Engineer: The target is the toxin HicA from Bacillota: MSQWAKLLARIHNNPKTVTFDELDNILQRAGYERRQPRSGSSHYVYTKGTRILTVPKHSPYVKESYVKAALRVLEEEGNES

The starting antibody Fv, numbered sequentially along each chain, is: VH: EVQLVQSGAEVKKPGASVKVSCKASGYTFTFYYIHWVRQAPGQGLEWIGYIDADDGETTYRRKFQGRVTMTADTSTSTVYMELSSLRSEDTAVYYCARTDDPLKPYIGFAYWGQGTLVTVSS VL: DVQVTQSPSSLSASVGDRVTITCRSSQSIDDGDGRITLSWYLHKPGKAPQLLIYETKRLDSGVPDRFSGSGSGTDFTLTISSLQPEDFATYYCQQSDDTSITFGQGTKVEIK

Folding the sequences together gives this model.
Amino acid sequence: MSQWAKLLARIHNNPKTVTFDELDNILQRAGYERRQPRSGSSHYVYTKGTRILTVPKHSPYVKESYVKAALRVLEEEGNES
Amino acid sequence: EVQLVQSGAEVKKPGASVKVSCKASGYTFTFYYIHWVRQAPGQGLEWIGYIDADDGETTYRRKFQGRVTMTADTSTSTVYMELSSLRSEDTAVYYCARTDDPLKPYIGFAYWGQGTLVTVSS
Amino acid sequence: DVQVTQSPSSLSASVGDRVTITCRSSQSIDDGDGRITLSWYLHKPGKAPQLLIYETKRLDSGVPDRFSGSGSGTDFTLTISSLQPEDFATYYCQQSDDTSITFGQGTKVEIK
Repeated sequence: MSQWAKLLARIHNNPKTVTFDELDNILQRAGYERRQPRSGSSHYVYTKGTRILTVPKHSPYVKESYVKAALRVLEEEGNES
Repeated sequence: EVQLVQSGAEVKKPGASVKVSCKASGYTFTFYYIHWVRQAPGQGLEWIGYIDADDGETTYRRKFQGRVTMTADTSTSTVYMELSSLRSEDTAVYYCARTDDPLKPYIGFAYWGQGTLVTVSS
Repeated sequence: DVQVTQSPSSLSASVGDRVTITCRSSQSIDDGDGRITLSWYLHKPGKAPQLLIYETKRLDSGVPDRFSGSGSGTDFTLTISSLQPEDFATYYCQQSDDTSITFGQGTKVEIK
């Protein structure tokens, strides 16, 4: 199993222990470009064509809701291809 | 199954305050922001701001800064919007709204409350 | 704030007509900065607004495919390919980012 497939499986099974850097890597590998947050903002914006995702940065882990939503987006995009 | 149910109509005098509630059900309340939008008679839609239901962080349109306060009560899954120093031009139907995706907190309001008429008259 | 202007302000049409509504923003939403997005809503008196399209062209769940959205930069369109009786309403475009959300002034679509 590739390192990518192992990462996705771990995140799917353990969505509460995902770091911002892990989610960032997933989104950028899926073709999203990260934008600089506005001054004083913890919101990172990711764009891919007309699609826009916003992830508030949290430490040590991002909110589970963001992880689950990201996995859903990646599944939907995979099915569209 | 996602529902946003708002409090009833209000009649207020100029200078008073109004507090409108929005009770959420059918989803995990803390996963989503709640936005407020109003429509004055004969006018278009006007965005007021939003609150993150998880931590209570708010963003208000500059026009309303200093007059609007949004709060969230996770124990009742209810968001409140209070507008102070009311004027006749604040007469409007006030809506709460939610997006469909936690990663799209300000894009595409898929769910709306039924609206609350606030009338400000002497 | 980013402003959006709709055209026309109103139109008269018959069932079955193709209807096009335009929305122009005061700032480009070109891919370089990508923070700004465009949505379309339908609104009838006495009812809450209904989301039709988000992210320029994506249909909300349950929205009929006679609705379509397009555009880039500053110019966007909502198209209804064959107008139905339930489509007579006021339509709004919405431009949004994380600190500023603005609606167009609305386009009323009336029965001819």

Analyst: All structures and outcomes here are computed, and none has been checked by experiment.

Engineer: How does the first trial, heavy-chain F31->I + light-chain E55->R, fare?

Analyst: It ranks worse than the start. Heavy-chain F31 rests against target S65, while light-chain E55 lies against target T50 and R51 and hydrogen-bonds to the backbone of I52. The variant has no reliable pose, so its contacts are unknown. An arginine beside target R51 could be repelled, but the two mutations cannot be judged separately.

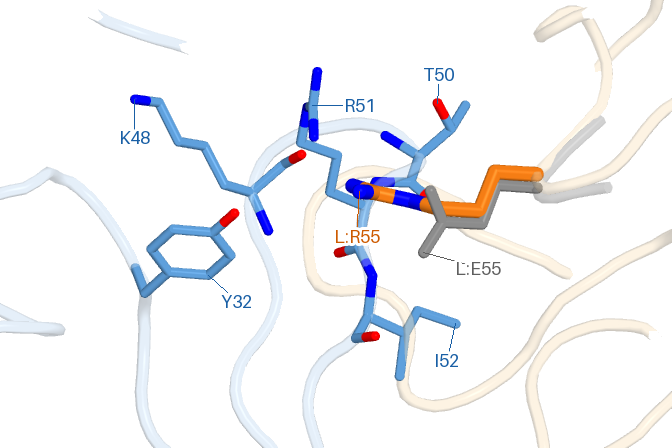
Light-chain E55->R is overlaid on the earlier pose near target T50, R51 and I52, with the old side chain gray, the new one orange and target residues blue. Only one of the repeated predictions is pictured each time, with dashes for its possible hydrogen bonds; the text follows the consensus of the predictions, so the two can differ.

Engineer: What about light-chain G34->P + R58->F?

Analyst: Predicted binding is reduced, so the start remains the best design so far. Light-chain G34 only grazes the target, whereas R58 hydrogen-bonds to target T50 and leans on R51 despite their like charges. Proline may constrain the loop, and phenylalanine cannot make that hydrogen bond, but the variant's placement is too uncertain to confirm either explanation.

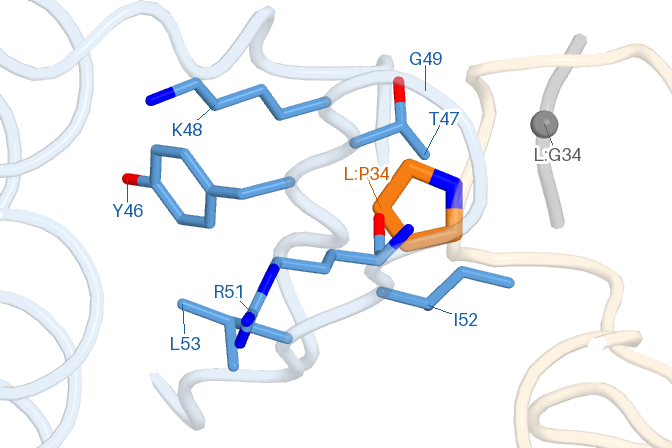
Light-chain G34->P is overlaid on the earlier pose near target T47, G49 and I52.

Engineer: And heavy-chain F31->D + Y33->L + light-chain R35->Y?

Analyst: That comes out far ahead in the prediction and becomes the best design so far. Where phenylalanine simply touched target S65, heavy-chain D31 hydrogen-bonds to it and forms a salt bridge with target K63. That lysine also gains a hydrogen bond to the heavy-chain T30 backbone, while losing its salt bridge to heavy-chain D52 and its packing with D54.

Heavy-chain L33 gives up the tyrosine's hydrogen bond to target H43 and finds no lasting contact. Light-chain Y35 lies against target T47 and I52, replacing an arginine that bonded to the backbone of target Q36 near the positive R38. The polar network around heavy-chain D31 is a plausible source of the gain, though this trial does not isolate it.

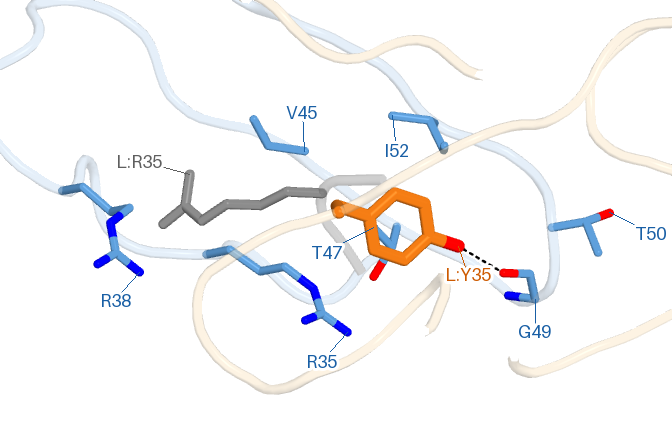
Light-chain R35->Y is shown with target R38, V45, T47 and I52.

Engineer: With those three carried forward, what does light-chain K57->D do?

Analyst: It ranks better and is kept. The lysine only brushed target T50, while the aspartate forms a salt bridge with target R51. Light-chain R58 trades its hydrogen bond to target T50 for a salt bridge with E80, and heavy-chain K104 loses its close approach to target R51 and bonds to the I52 backbone. Removing a positive charge from this crowded, basic patch may matter more than the new bridge itself.

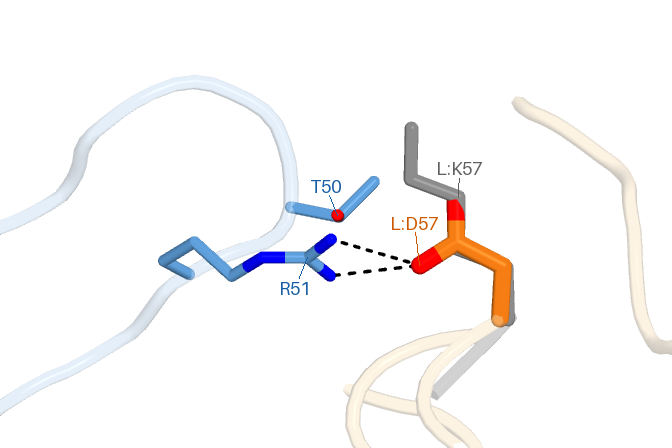
Light-chain K57->D is shown with target T50 and R51.

Engineer: Next is heavy-chain D101->N + light-chain Y35->R.

Analyst: Predicted binding is improved, and both mutations are carried forward. Heavy-chain residue 101 sits at the fringe of target A69, R72 and V73 in either form. Light-chain Y35 was by now against target V45 and I52. The restored arginine contacts target V45 and R38 and regains the hydrogen bond to the Q36 backbone, which may outweigh its like charge with R38. Some contacts disappear, including light-chain T37 against target I52, and this trial alone cannot divide the credit.

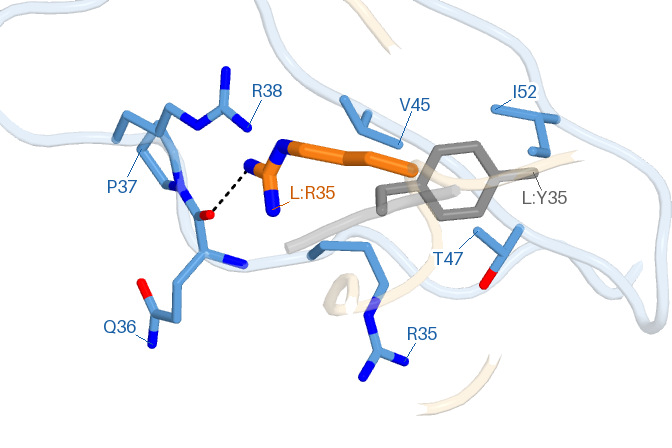
Light-chain Y35->R is shown with target Q36, R38, V45 and I52.

Engineer: How does light-chain G34->L + R35->L compare?

Analyst: It is less likely to bind, by the model, and is dropped. Light-chain L34 has no stable contact where glycine had faint ones. Light-chain L35 settles against target T47 and I52, giving up the arginine's contacts with target Q36, R38 and V45. Hydrophobic contact there may be a poor exchange, although losing the flexible glycine could also hurt.

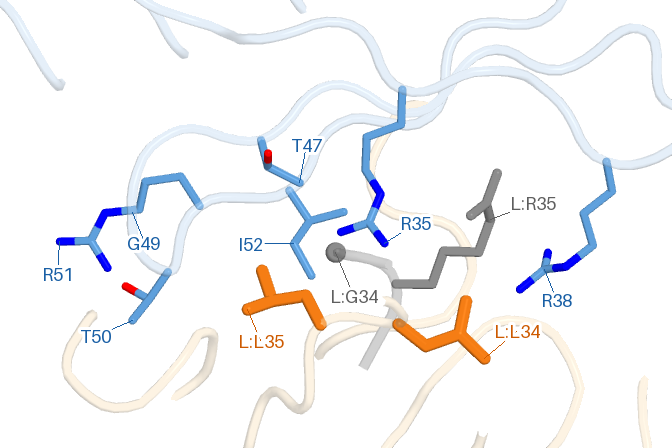
Light-chain G34->L + R35->L is shown with target R38, T47 and I52.

Engineer: What happens with heavy-chain D31->Q alone?

Analyst: It ranks far worse. Glutamine still touches target S65, but the hydrogen bond to it and the salt bridge with target K63 are gone, as is the bond from the heavy-chain T30 backbone to that lysine. This single mutation suggests that polarity is not enough, and that the site favors a short, negatively charged side chain.

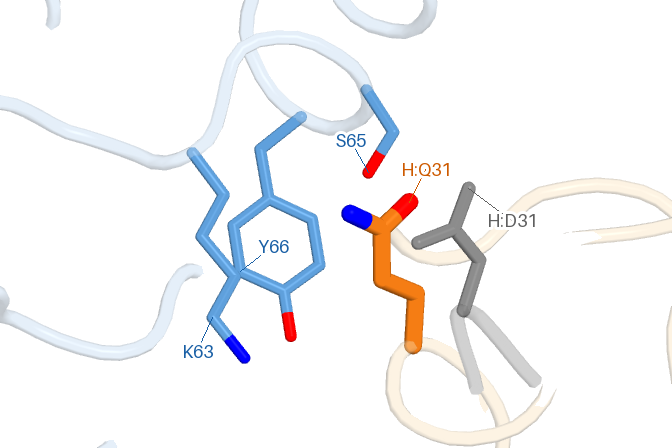
Heavy-chain D31->Q is shown with target K63, S65 and Y66.

Engineer: And light-chain G34->D + D57->K?

Analyst: The pair comes out behind in the prediction. Light-chain D34 turns the glycine's marginal contacts into packing against target T47 and a salt bridge with target R35. Light-chain D57 only skims target T50 in the best design so far, and lysine does the same. Restoring a positive charge near target R51, or losing the glycine, may cost more than the added bridge provides.

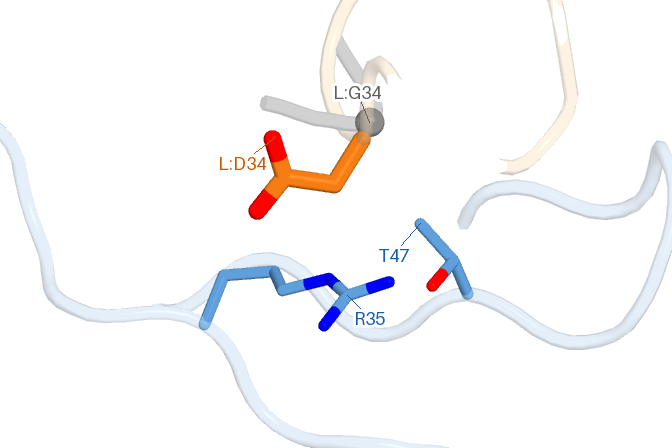
Light-chain G34->D is shown with target R35 and T47.

Engineer: What about heavy-chain P105->L + I107->T + light-chain I36->F?

Analyst: That ranks worse. Heavy-chain L105 keeps the proline's contact with target T54, and light-chain residue 36 hardly reaches target I52 either way. The clearest loss is at heavy-chain 107, where the smaller, more polar threonine largely lets go of target I52. Weaker hydrophobic packing is a reasonable guess, but the other mutations may contribute.

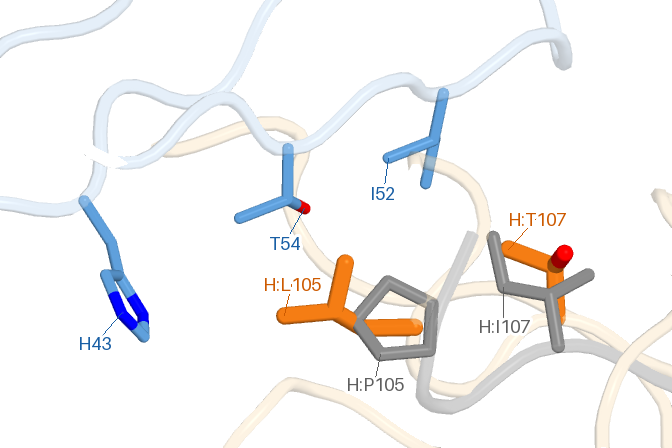
Heavy-chain P105->L + I107->T is shown with target H43, I52 and T54.

Engineer: How does heavy-chain N101->P + K104->G + I107->S do?

Analyst: It is far less likely to bind, by the model. Beforehand, heavy-chain N101 is peripheral, K104 bonds to the target I52 backbone and lies along L53, and I107 presses against target I52. No dependable pose emerges for the variant. Stripping two side chains from the target's strand while changing the flexibility of CDR-H3 could undermine the whole loop.

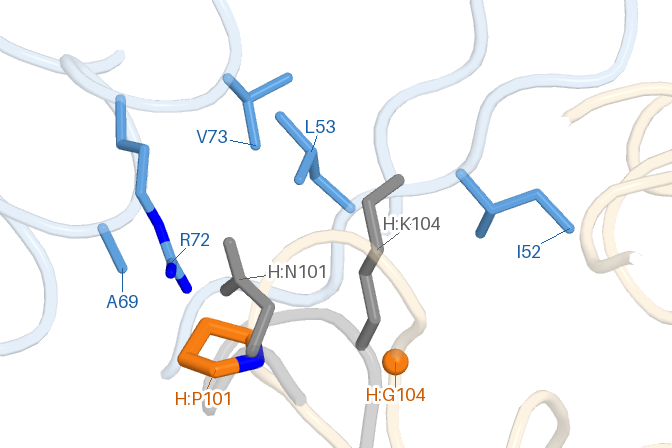
Heavy-chain N101->P + K104->G is overlaid on the earlier pose near target I52, L53, A69, R72 and V73.

Engineer: Next is heavy-chain L103->M + light-chain T99->D.

Analyst: Predicted binding is reduced. Heavy-chain L103 nestles among target L53, V55, Y66, A69 and A70, between strand and helix, and makes a backbone-to-backbone hydrogen bond with target T54. Methionine retains all of this. Light-chain residue 99 stays at the edge of target R38, with no salt bridge from the aspartate. The contacts do not explain the decline.

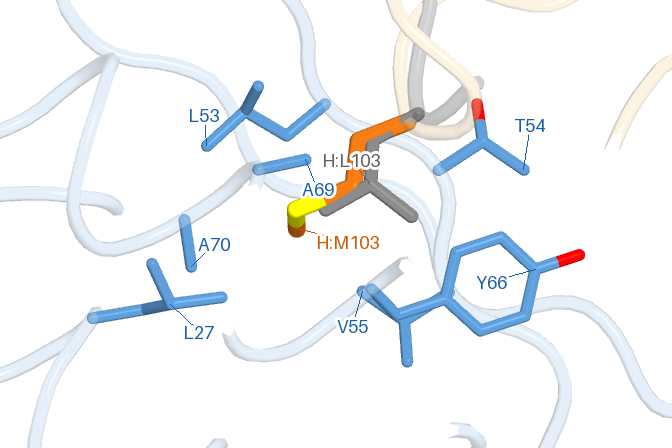
Heavy-chain L103->M is shown with target L53, T54, V55, Y66, A69 and A70.

Engineer: What does light-chain D57->N do?

Analyst: Predicted binding is essentially unchanged, and the aspartate stays. Both side chains make only glancing contact with target T50. Since a neutral residue does about as well, the earlier gain here probably owes more to removing lysine than to adding a negative charge.

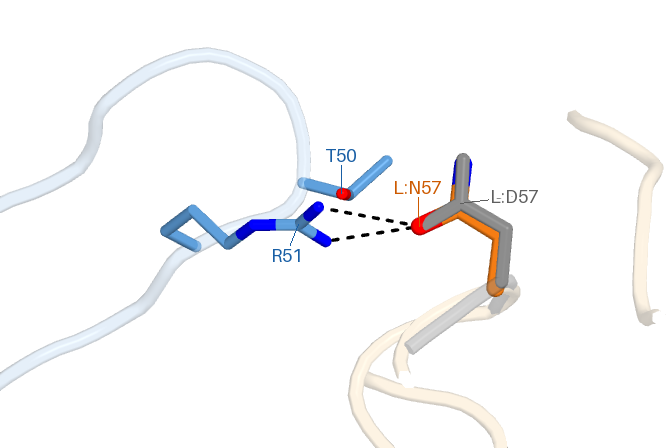
Light-chain D57->N is shown with target T50 and R51.

Engineer: And light-chain R35->Y on its own?

Analyst: It ranks worse. Tyrosine keeps the hydrogen bond to the target Q36 backbone and the contacts with R38 and V45, adds one with target R35, and removes the like-charge pairing, so the contacts offer no clear reason. The comparison does show that arginine is preferred in this background, even though tyrosine was part of an earlier large gain.

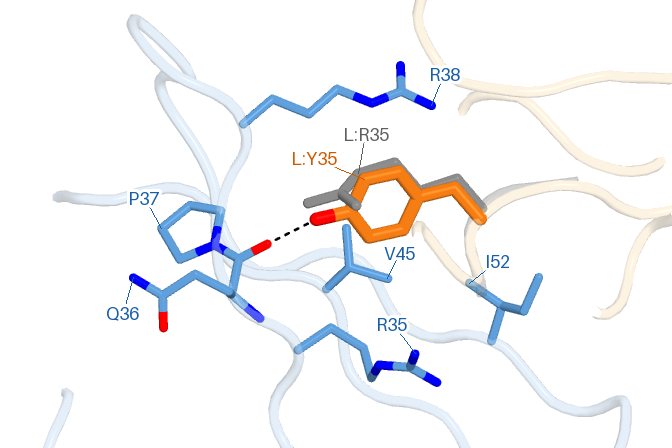
Light-chain R35->Y is shown with target R35, Q36, R38 and V45.

Engineer: How about heavy-chain Y106->L?

Analyst: The variant falls behind in the prediction. The tyrosine lightly touches target T54 in the best design so far, and leucine makes no consistent contact. So small a change explains little, though the aromatic ring might help support the loop's shape.

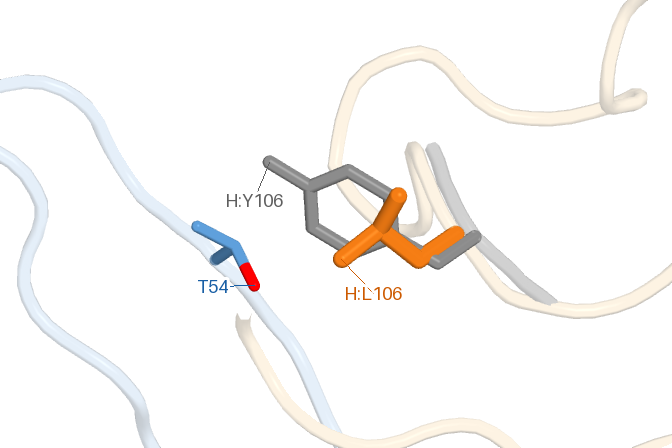
Heavy-chain Y106->L is shown with target T54.

Engineer: What comes of heavy-chain P102->S?

Analyst: Predicted binding is greatly reduced. Proline sits against Y66 and A69 on the target's helix, and serine keeps only the contact with Y66. The proline ring probably supplies both a nonpolar surface and a rigid backbone that positions the neighboring heavy-chain L103.

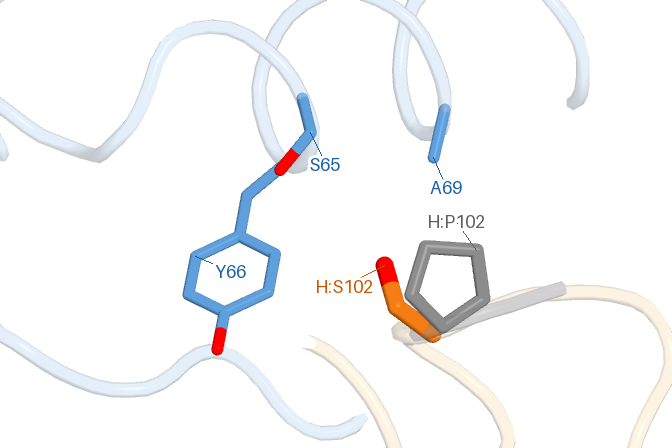
Heavy-chain P102->S is shown with target S65, Y66 and A69.

Engineer: And heavy-chain D31->M + light-chain D97->W?

Analyst: That comes out far behind in the prediction. Methionine spreads over target K63, S65 and Y66, but the aspartate's salt bridge and hydrogen bond are lost, along with the heavy-chain T30 bond to target K63. Light-chain D97 was only just touching target R38, and tryptophan finds no firm partner. The tryptophan may share the blame, but the pattern at heavy-chain 31 matches that seen with glutamine.

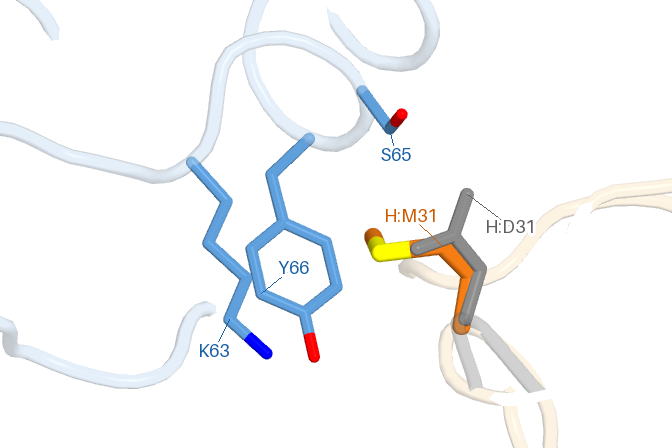
Heavy-chain D31->M is shown with target K63, S65 and Y66.

Engineer: What does heavy-chain N101->S do?

Analyst: It ranks worse. Asparagine grazes target A69, R72 and V73, while the shorter serine grazes only A69. Reach along the helix may help, but such faint contacts make that a tentative reading.

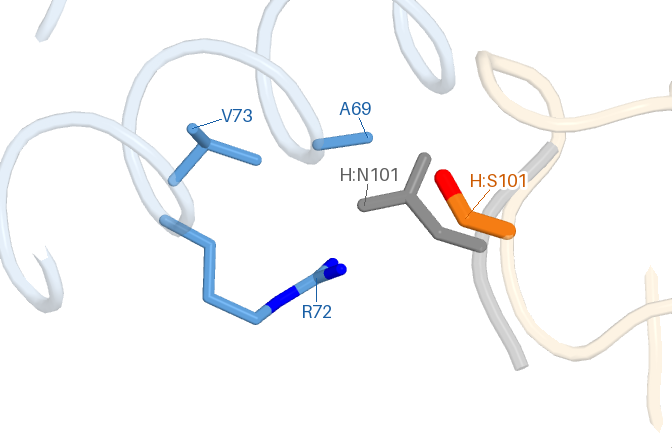
Heavy-chain N101->S is shown with target A69, R72 and V73.

Engineer: Which design is best overall?

Analyst: The one from the fifth trial, carrying heavy-chain F31->D + Y33->L + D101->N + light-chain K57->D, with light-chain R35 back as it began. It ranks far better than the start, and its interface is predicted with confidence. Its sequence is: VH: EVQLVQSGAEVKKPGASVKVSCKASGYTFTDYLIHWVRQAPGQGLEWIGYIDADDGETTYRRKFQGRVTMTADTSTSTVYMELSSLRSEDTAVYYCARTDNPLKPYIGFAYWGQGTLVTVSS VL: DVQVTQSPSSLSASVGDRVTITCRSSQSIDDGDGRITLSWYLHKPGKAPQLLIYETDRLDSGVPDRFSGSGSGTDFTLTISSLQPEDFATYYCQQSDDTSITFGQGTKVEIK

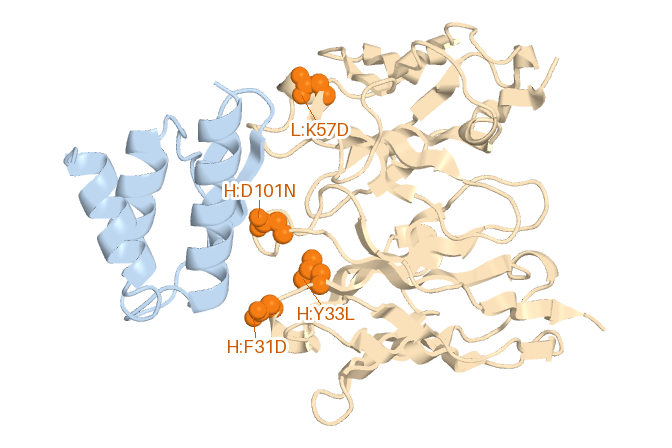
The whole final complex is shown with the target pale blue, the binder pale orange and the side chains that differ from the start as orange spheres.

Engineer: What does this target want from a binder?

Analyst: The predictions most clearly favor aspartate at heavy-chain 31, pairing with target K63 and S65, and proline at heavy-chain 102, against the target's helix. The favored CDR-H3 also places L103 in the hydrophobic patch between helix and strand, with K104, P105 and I107 along target I52 to T54, although those four were changed only in combination. Heavy-chain N101 is preferred to serine, and Y106 to leucine.

On the other chain, the predictions favor light-chain R35 by the target Q36 backbone, and aspartate or asparagine at light-chain 57. Light-chain E55 and R58 flank target R51, and salt bridges join light-chain R58 to target E80 and light-chain D98 to target R38.

They argue against trading the heavy-chain D31 charge for a longer neutral side chain, loosening or trimming CDR-H3, and adding positive charge near target R51. Extra contacts alone do not assure better predicted binding.